Fitting a helical minibinder to a Corynebacterium protein

A surface that mixes nonpolar side chains with acids, bases and exposed backbone poses a problem: a binder must cover the greasy parts without leaving nearby polar groups short of partners. Such a site lies on this target, an Activator of Hsp90 ATPase homologue 1/2-like C-terminal domain-containing protein from Corynebacterium. Every structure and binding effect described here is computed rather than measured.

Target sequence: MSHQRSPETPEMLSYTISGFISRCPVQVYEAIVDHRQLSRHFATGGAQGRMSAGATVTWDFDDGSGPCTVEVLQAAHSRCLILEWSSPDAGEPAGSTTVEFAFEPANDFTRTKLTITESGWPPTTAGTRKALRECHRWTTMLTGLKAWLEHGVVLGRDLHR

Starting minibinder, 63 residues: MDEEELEELLEEFGRLYKASKKNPELAELVRENYDKIAELVAPNPKLNDRLEKRIKEIVKAAR

Computed backbone of the complex, before any changes:
């Protein structure tokens, strides 16, 4: 018989990815919150609305998934961005997840380490599959953002055709 | 905000940044100072580009 107390609630799944972009934190942050830039490197079906604290914005991915609504919970310029969203397949019982972007200066402010953490996926077979799919999406976003900011290249359309 | 106002803020950043090379305790104050400048220039792409250029120059000069 274990002497350790069992968790009172199951741990929800989370994952973290990170990468470096050779632009300062201002430029990296703006490439995400400015819907005109986000439409180029990530939401290639169209992003509507600038992300600011309390805003509701819309992302459309040019992949047949349809538009989704994103709630901006926190927007600390050049430092942190926190969102809540429900993908079309978020499913029961999760409903929504939280995505946090952390912007850390590197090389004395000439580069940015961008860290993306999504949490709130149920620890079930269905929740795990969705978390893996979304991890792939955010990893692709990080790669596309780097290509866009450093080289002006839009990978999303080229990658999927 | 205009470019002259940005330069005044960057002079303060530069002094604080140089001091932080001799005193690592100032690292968070440097970041806070940067963040305030970044927030002020956020809506203006021209000033964002200038901020990035000037930060690189300040960092290089402080070596």
């Amino acid at each position: 018989m274990s002497h350790q107390r069992s968790p009172e609630t199951p741990e929800m799944l989370s994952y973290t990815i990170s990468g470096f972009i050779s632009r300062c934190p201002v430029q990296v942050y703006e490439a995400i919150v400015d819907h005109r830039q986000l439409s180029r490197h990530f939401a290639t079906g169209g992003a509507q609305g600038r992300m600011s604290a309390g805003a509701t914005v819309t992302w459309d991915f040019d992949d047949g998934s349809g538009p989704c609504t994103v709630e901006v919970l926190q927007a600390a310029h050049s430092r942190c961005l926190i969102l809540e969203w429900s993908s079309p397949d978020a499913g029961e019982p999760a409903g929504s997840t939280t995505v946090e972007f952390a912007f850390e200066p590197a090389n004395d402010f000439t580069r940015t380490k961008l860290t993306i953490t999504e949490s709130g996926w149920p620890p079930t077979t269905a929740g795990t599959r969705k978390a893996l799919r979304e991890c792939h999406r955010w990893t692709t976003m990080l790669t596309g953002l780097k290509a866009w900011l450093e080289h002006g290249v839009v990978l999303g359309r080229d990658l999927h055709r | 905000m205009d470019e002259e106002e940005l330069e005044e803020l960057l002079e303060e950043f530069g002094r604080l940044y140089k001091a932080s090379k001799k005193n690592p305790e100032l690292a968070e104050l440097v970041r806070e100072n940067y963040d305030k400048i970044a927030e002020l220039v956020a809506p203006n792409p021209k000033l964002n580009d200038r901020l990035e250029k000037r930060i690189k120059e300040i960092v290089k000069a402080a070596r």

The target offers nonpolar P25, V26, P105 and F109 among charged R23, E30, R79 and D108. The binder meets them with three helices. Each variant is made from, and compared with, the working design, meaning the best one so far.

What happens when the binder takes D35G and V59I together? D35, on helix 2, forms a salt bridge with target R79, while V59, on helix 3, rests against target D108. Predicted affinity falls sharply, and no reliable bound arrangement emerges. Glycine removes a charge and may loosen the helix, but the two mutations cannot be judged separately.

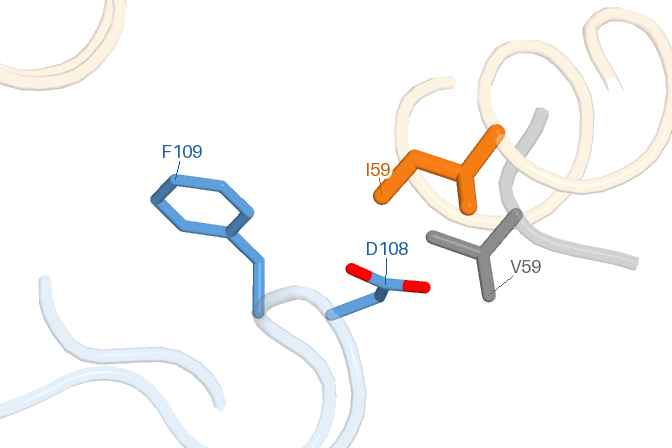
V59I near target D108 and F109, with the old side chain gray, the new one orange and target residues blue. Dashes in these pictures mark polar contacts in a single prediction; a bond that most other predictions lack is treated as absent in the text.

How does the binder respond to E39D, which shortens a helix 2 acid lying against target H77? The variant ranks far lower and cannot be placed on the target with confidence. Glutamate's extra reach may matter in this particular setting, though there are no new contacts to confirm it.

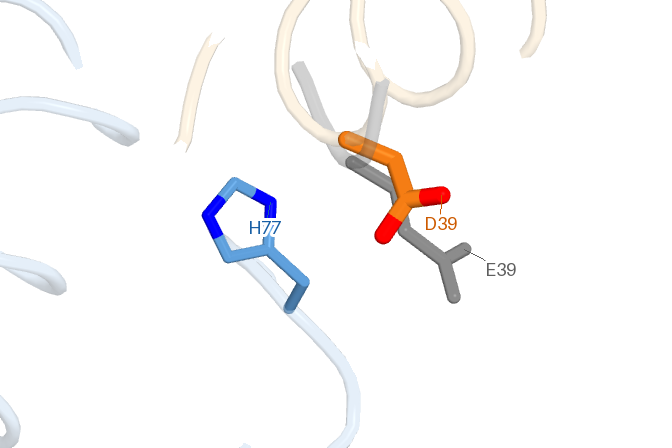
E39D beside target H77.

What does the same shortening do on helix 3, as E52D? Binder E52 lies against target R23 and C24. Predicted binding is weaker. D52 hydrogen-bonds to the backbone of target C24 and touches Q27, but leaves R23. These contacts do not clearly explain the decline, and show that a new hydrogen bond need not mean a better design.

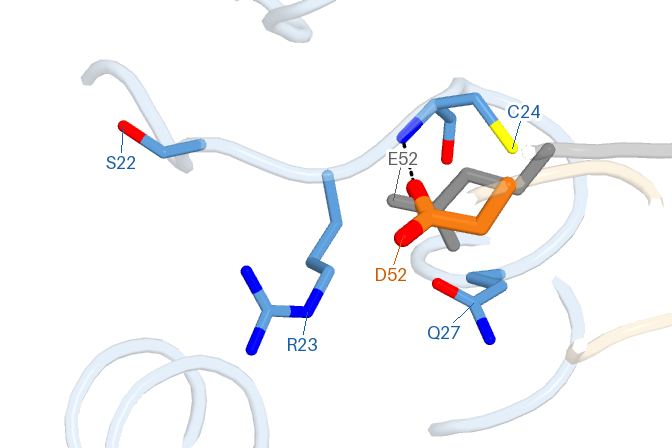
E52D with target S22, R23, C24 and Q27.

What follows from trading a ring for a flexible chain in Y34M? Binder Y34 contacts target P25, V26 and F109 and hydrogen-bonds to the V26 backbone. The calculation disfavors the change. Methionine still reaches V26 and F109, but gives up P25 and the hydrogen bond, suggesting that it replaces only part of what tyrosine supplies.

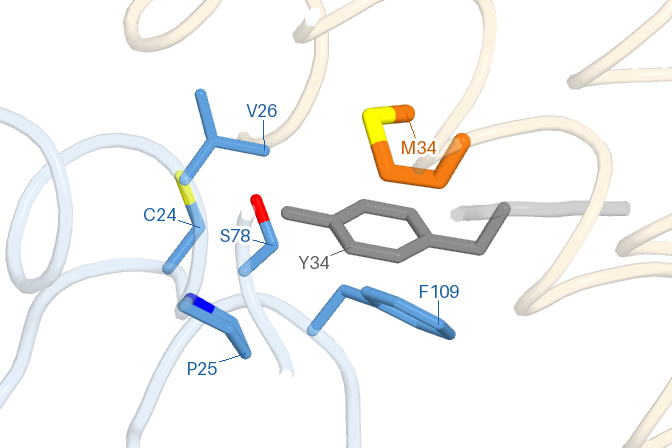
Y34M among target C24, P25, V26, S78 and F109.

How do R31W and N48H fare as a pair? Binder R31 hydrogen-bonds to the backbone of target S78 and F103 and lies against P105, F109 and the similarly charged R79. The backbone of binder N48 bonds to target Q27. This variant ranks lower. W31 keeps the packing, and H48 touches target V26 and E30, but the hydrogen bonds at both positions disappear. Their loss may outweigh any relief of charge repulsion.

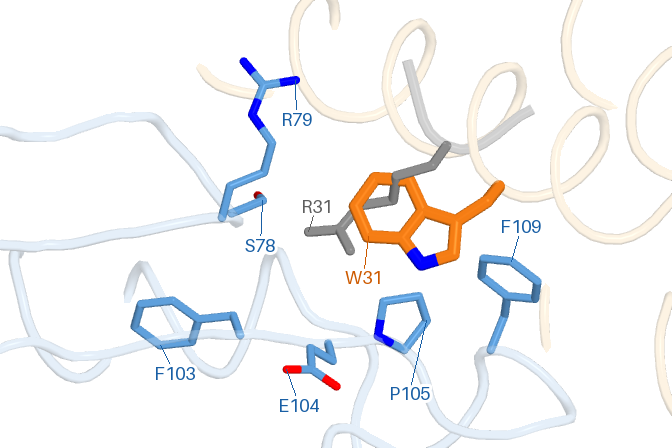
R31W with target residues including S78, R79, F103, P105 and F109.

What if F13N accompanies E39D? Binder F13, on helix 1, meets target F109, and E39 meets target H77. Predicted binding is much weaker, with no dependable model of the complex. Asparagine probably covers an aromatic ring poorly, but E39D alone already causes a large drop in this working design, so the cost of F13N is unknown.

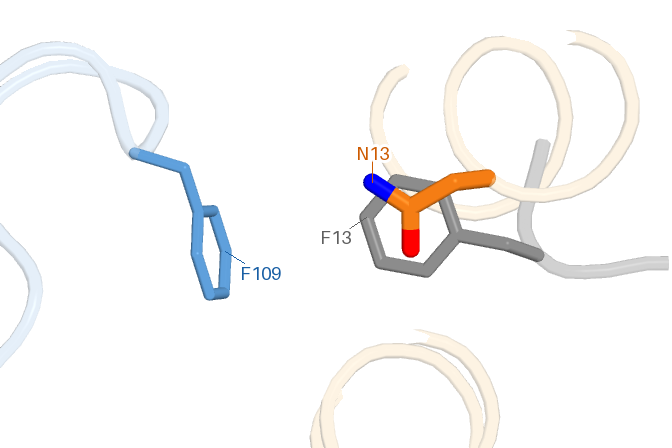
F13N beside target F109.

Does modest added bulk, through F13Y and A42V, make a difference? Binder F13 touches target F109, while the small A42 on helix 2 sits against target H77. The pair is strongly disfavored by the calculation, which settles on no trustworthy placement. A buried hydroxyl or crowding by valine could each be responsible.

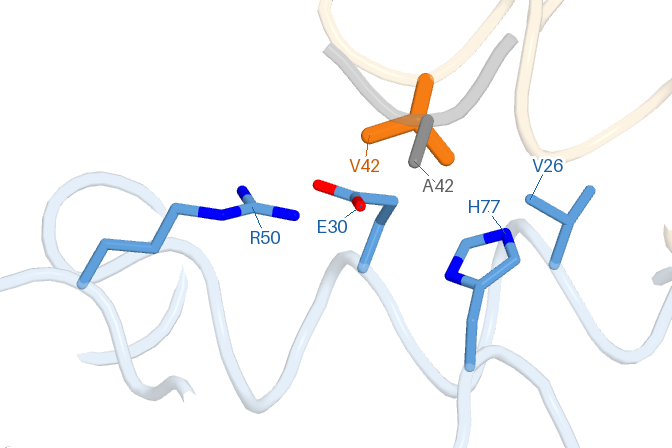
A42V with target V26, E30, R50 and H77.

What is the effect of Y34F, which removes only a hydroxyl? The binder's tyrosine combines packing against target P25, V26 and F109 with a hydrogen bond to the V26 backbone. Predicted affinity falls steeply, and the binder's position becomes uncertain. Together with Y34M, this points to a role for the hydroxyl, although it does not explain why methionine is less costly.

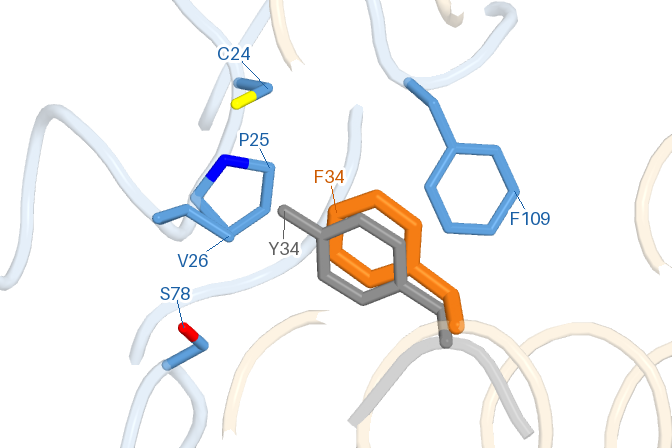
Y34F among target C24, P25, V26, S78 and F109.

What comes of combining A38N with E52D? Binder A38, on helix 2, touches target V26, and E52 touches target R23 and C24. The variant ranks far higher and becomes the working design. N38 lies against target P25 and V26 and hydrogen-bonds to the V26 backbone. D52 bonds to the C24 backbone while retaining contact with R23. Elsewhere, binder Y34 gains a bond to the backbone of target F109, and binder E28 loses its salt bridge with target R79.

Since E52D alone ranks lower, the gain appears to depend on N38, either by itself or in cooperation with D52. Short polar side chains plausibly suit this stretch because they can pair with exposed backbone at close range.

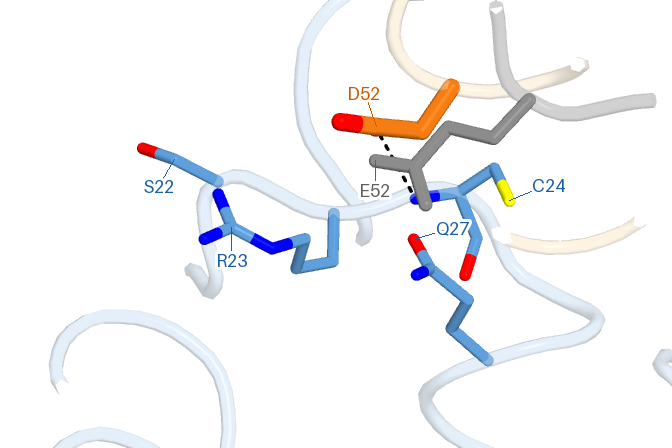
E52D, made alongside A38N, with target S22, R23, C24 and Q27.

Suppose both positions turn nonpolar, with N38L and D52L? Binder N38 and D52 bond to the backbone of target V26 and C24, respectively. Predicted binding weakens. L38 still contacts P25 and V26, and L52 contacts target C24 and T110, but neither side chain can form a hydrogen bond. Packing alone seems an incomplete substitute at one or both positions.

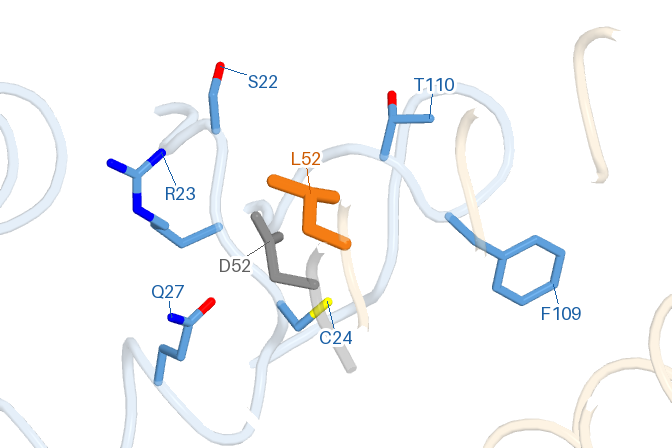
D52L with target S22, R23, C24, Q27, F109 and T110.

How do F13Y and V30E affect the design? Binder F13 and V30 both press against target F109. The calculation disfavors this pair heavily. The binder adopts a different orientation, in which Y13 only grazes target V26 and H77 and E30 finds no lasting partner. Adding a hydroxyl and a charge probably disrupts the nonpolar cluster around F109, though neither mutation is tested alone.

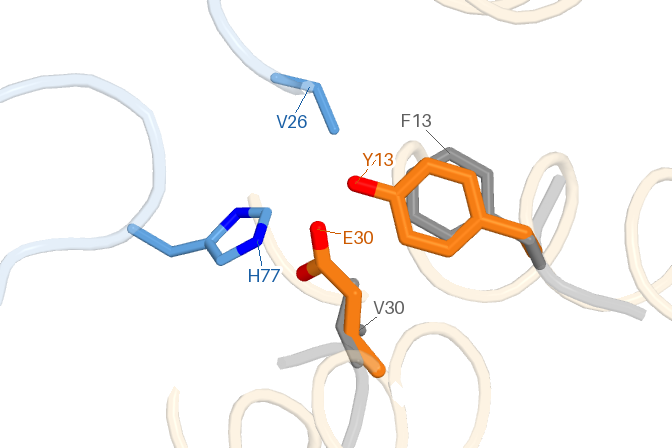
F13Y and V30E near target V26 and H77, with the old binder overlaid on the new pose.

What does E39D do with N38 and D52 in place? In this working design, binder E39 has no consistent contact with the target. Predicted affinity rises, and the mutation is carried forward. D39 forms a salt bridge with target R79, while binder N38 gains a hydrogen bond to target S78 and the backbone of binder A42 gains one to target H77.

The same mutation is very costly in the starting design. The intervening changes may have seated helix 2 so that the shorter acid can meet R79, a reminder that a mutation's value depends on its neighbors.

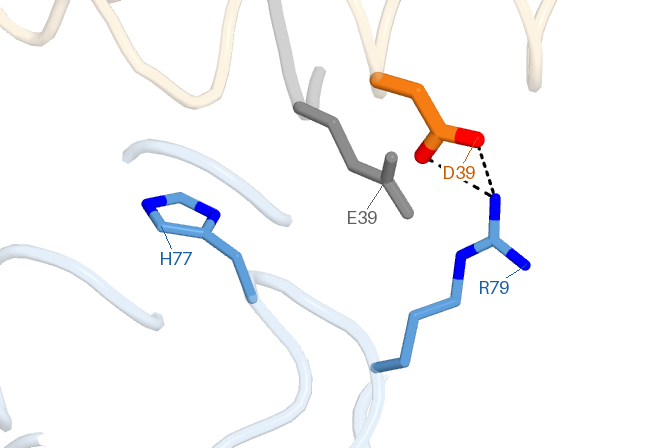
E39D with target H77 and R79.

What happens with P45L, near the start of helix 3? The binder's proline rests against target E30. The variant ranks much lower, and no convincing complex is modelled. Proline's compact, rigid ring may set the start of the helix in a way that leucine cannot.

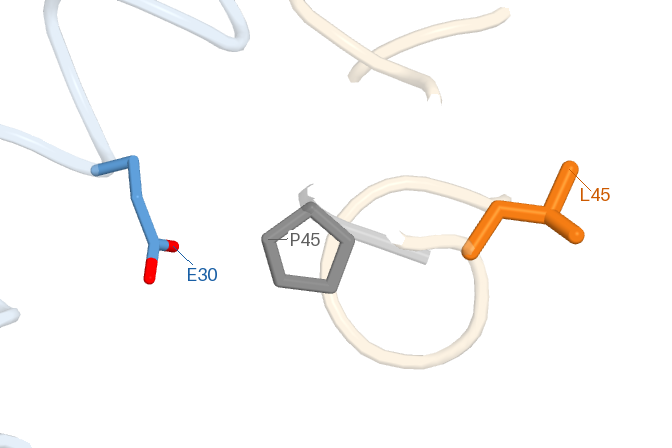
P45L near target E30, with the variant overlaid on the earlier design's pose.

Does it matter if L40K adds a charge to helix 2? Binder L40 makes no persistent contact with the target. Predicted binding is essentially unchanged, and the working design keeps leucine. Lysine also stays clear of the target, which probably explains the tolerance.

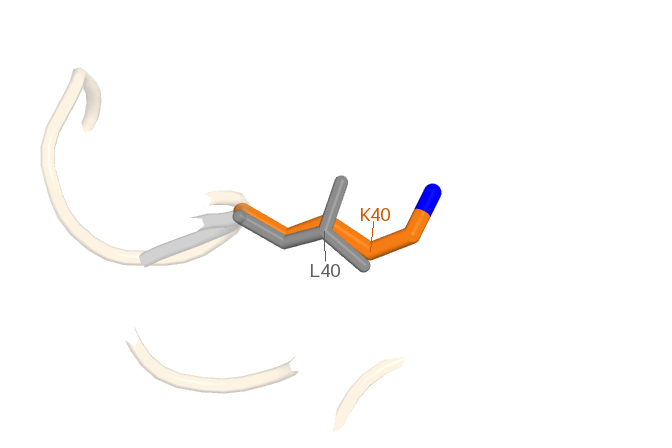
L40K, with no target residue close enough to draw.

And the opposite exchange on helix 1, K21L? Binder K21 forms a salt bridge with target D108 in the starting design, but now only brushes it. Predicted affinity falls. L21 has no regular target partner, and nearby binder Y17 loses its hydrogen bond and packing with D108, touching target F109 instead. Lysine may help hold this helix near the acidic loop.

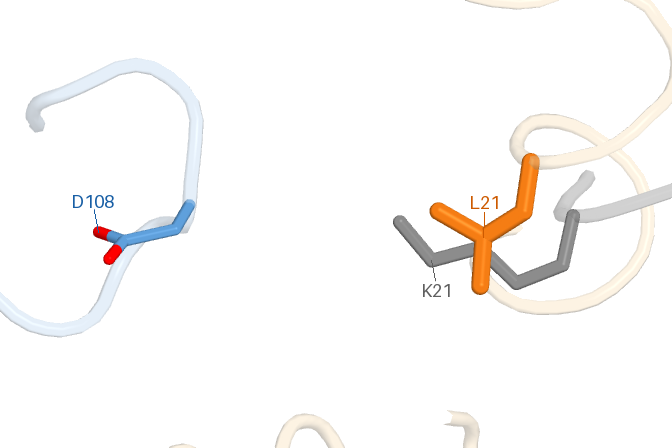
K21L beside target D108.

What results when P45L is joined by N48A? Binder P45 touches target E30, while N48 now contacts target V26 and Q27 and bonds to the V26 backbone. Predicted binding is far weaker. The binder sits differently, with neither new residue holding on to the target. P45L alone produces a large drop, so little can be concluded about N48A.

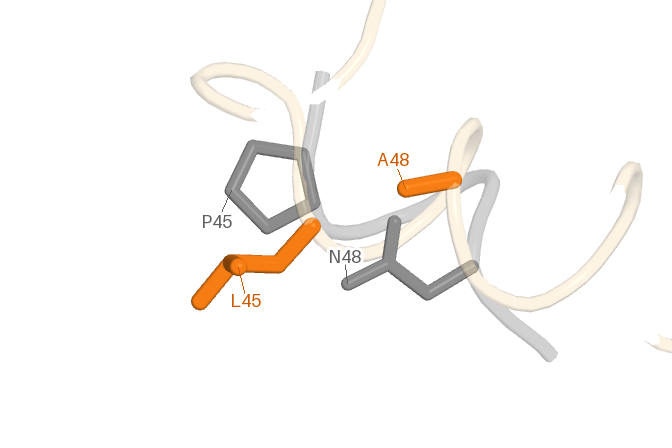
N48A and P45L, with the old binder overlaid on the new pose and no target residue close enough to draw.

How do P43A and K46E compare with the working design? Binder P43 lies in the loop before helix 3 and K46 within that helix, and neither regularly touches the target. The variant ranks lower. Both replacements remain out of contact, while binder Y17 loses target D108 and binder R31 loses target F109. An indirect effect on helix placement is possible, but the contacts leave the cause open.

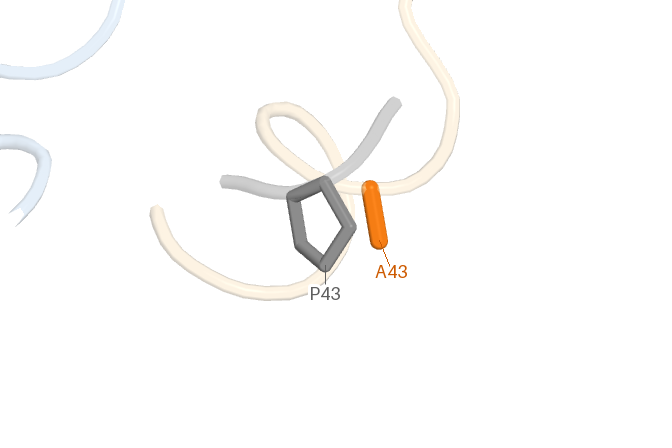
P43A, with no target residue close enough to draw.

What about enlarging side chains with V30L and Y34W? Binder V30 contacts target F109, and Y34 now lies against target P105 and F109. The calculation strongly disfavors the pair and yields no reliable bound structure. Overcrowding around F109 is plausible. Either mutation could contribute, though every variant that replaces Y34 ranks below its parent.

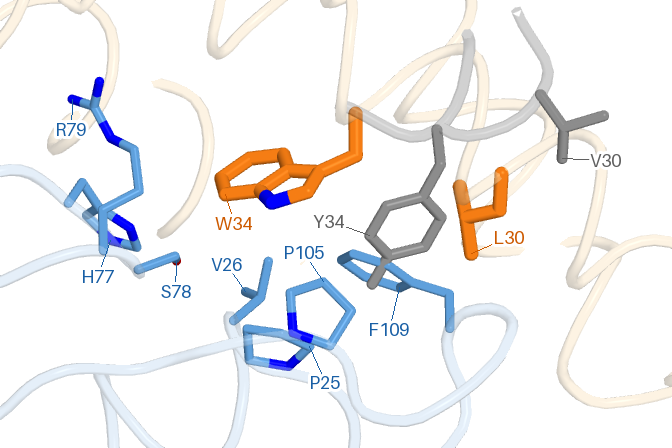
Y34W and V30L with target residues including P25, V26, P105 and F109.

What does a long, positive side chain do in N48R? Binder N48 sits against target V26 and Q27, with a hydrogen bond to the V26 backbone. The ranking stays about level, so asparagine is retained. R48 forms a salt bridge with target E30, touches V26 and bonds through its own backbone to Q27. These gains may simply offset the lost bond to V26 and the separation of binder Y17 from target D108.

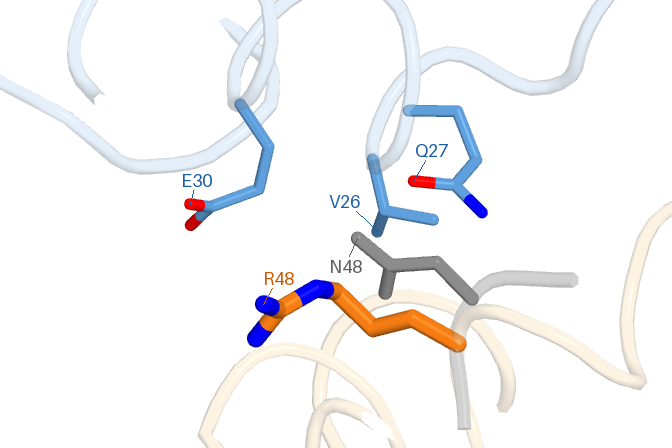
N48R with target V26, Q27 and E30.

The best design overall carries A38N, E39D and E52D. It ranks far higher than the start, and its interface is predicted with confidence.

Final sequence: MDEEELEELLEEFGRLYKASKKNPELAELVRENYDKINDLVAPNPKLNDRLDKRIKEIVKAAR

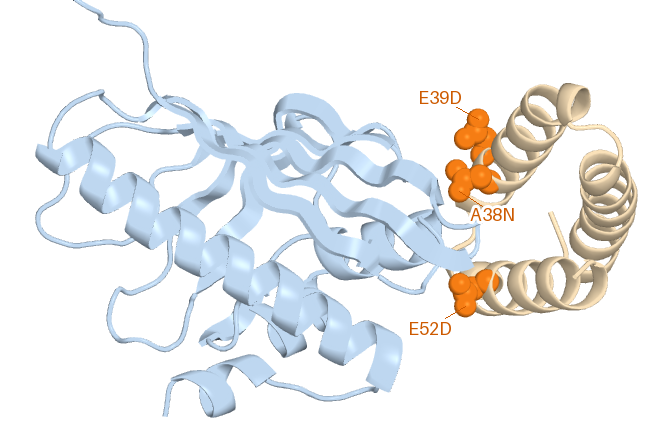
The whole final complex, with the target pale blue, the binder pale orange and side chains that differ from the start as orange spheres.

For this target, the predictions favor a nonpolar cradle around F109, built from binder F13, V30, Y34 and I55, with R31 alongside and also covering target P105. Tyrosine is the preferred residue among those tried at 34. Around this center they favor short polar side chains: binder N38 bonding to target S78, D52 bonding to the backbone of target C24 and, once those are present, D39 pairing with target R79. In the model, binder Y17, D49 and K56 add hydrogen bonds to target D108, Q27 and the S22 backbone, respectively.

The predictions also favor keeping binder K21 and P45, while position 40 tolerates lysine and position 48 arginine. They argue against adding polarity or bulk around target F109, and against trading hydrogen bonds to the target's backbone for packing alone, although much of that evidence comes from paired mutations.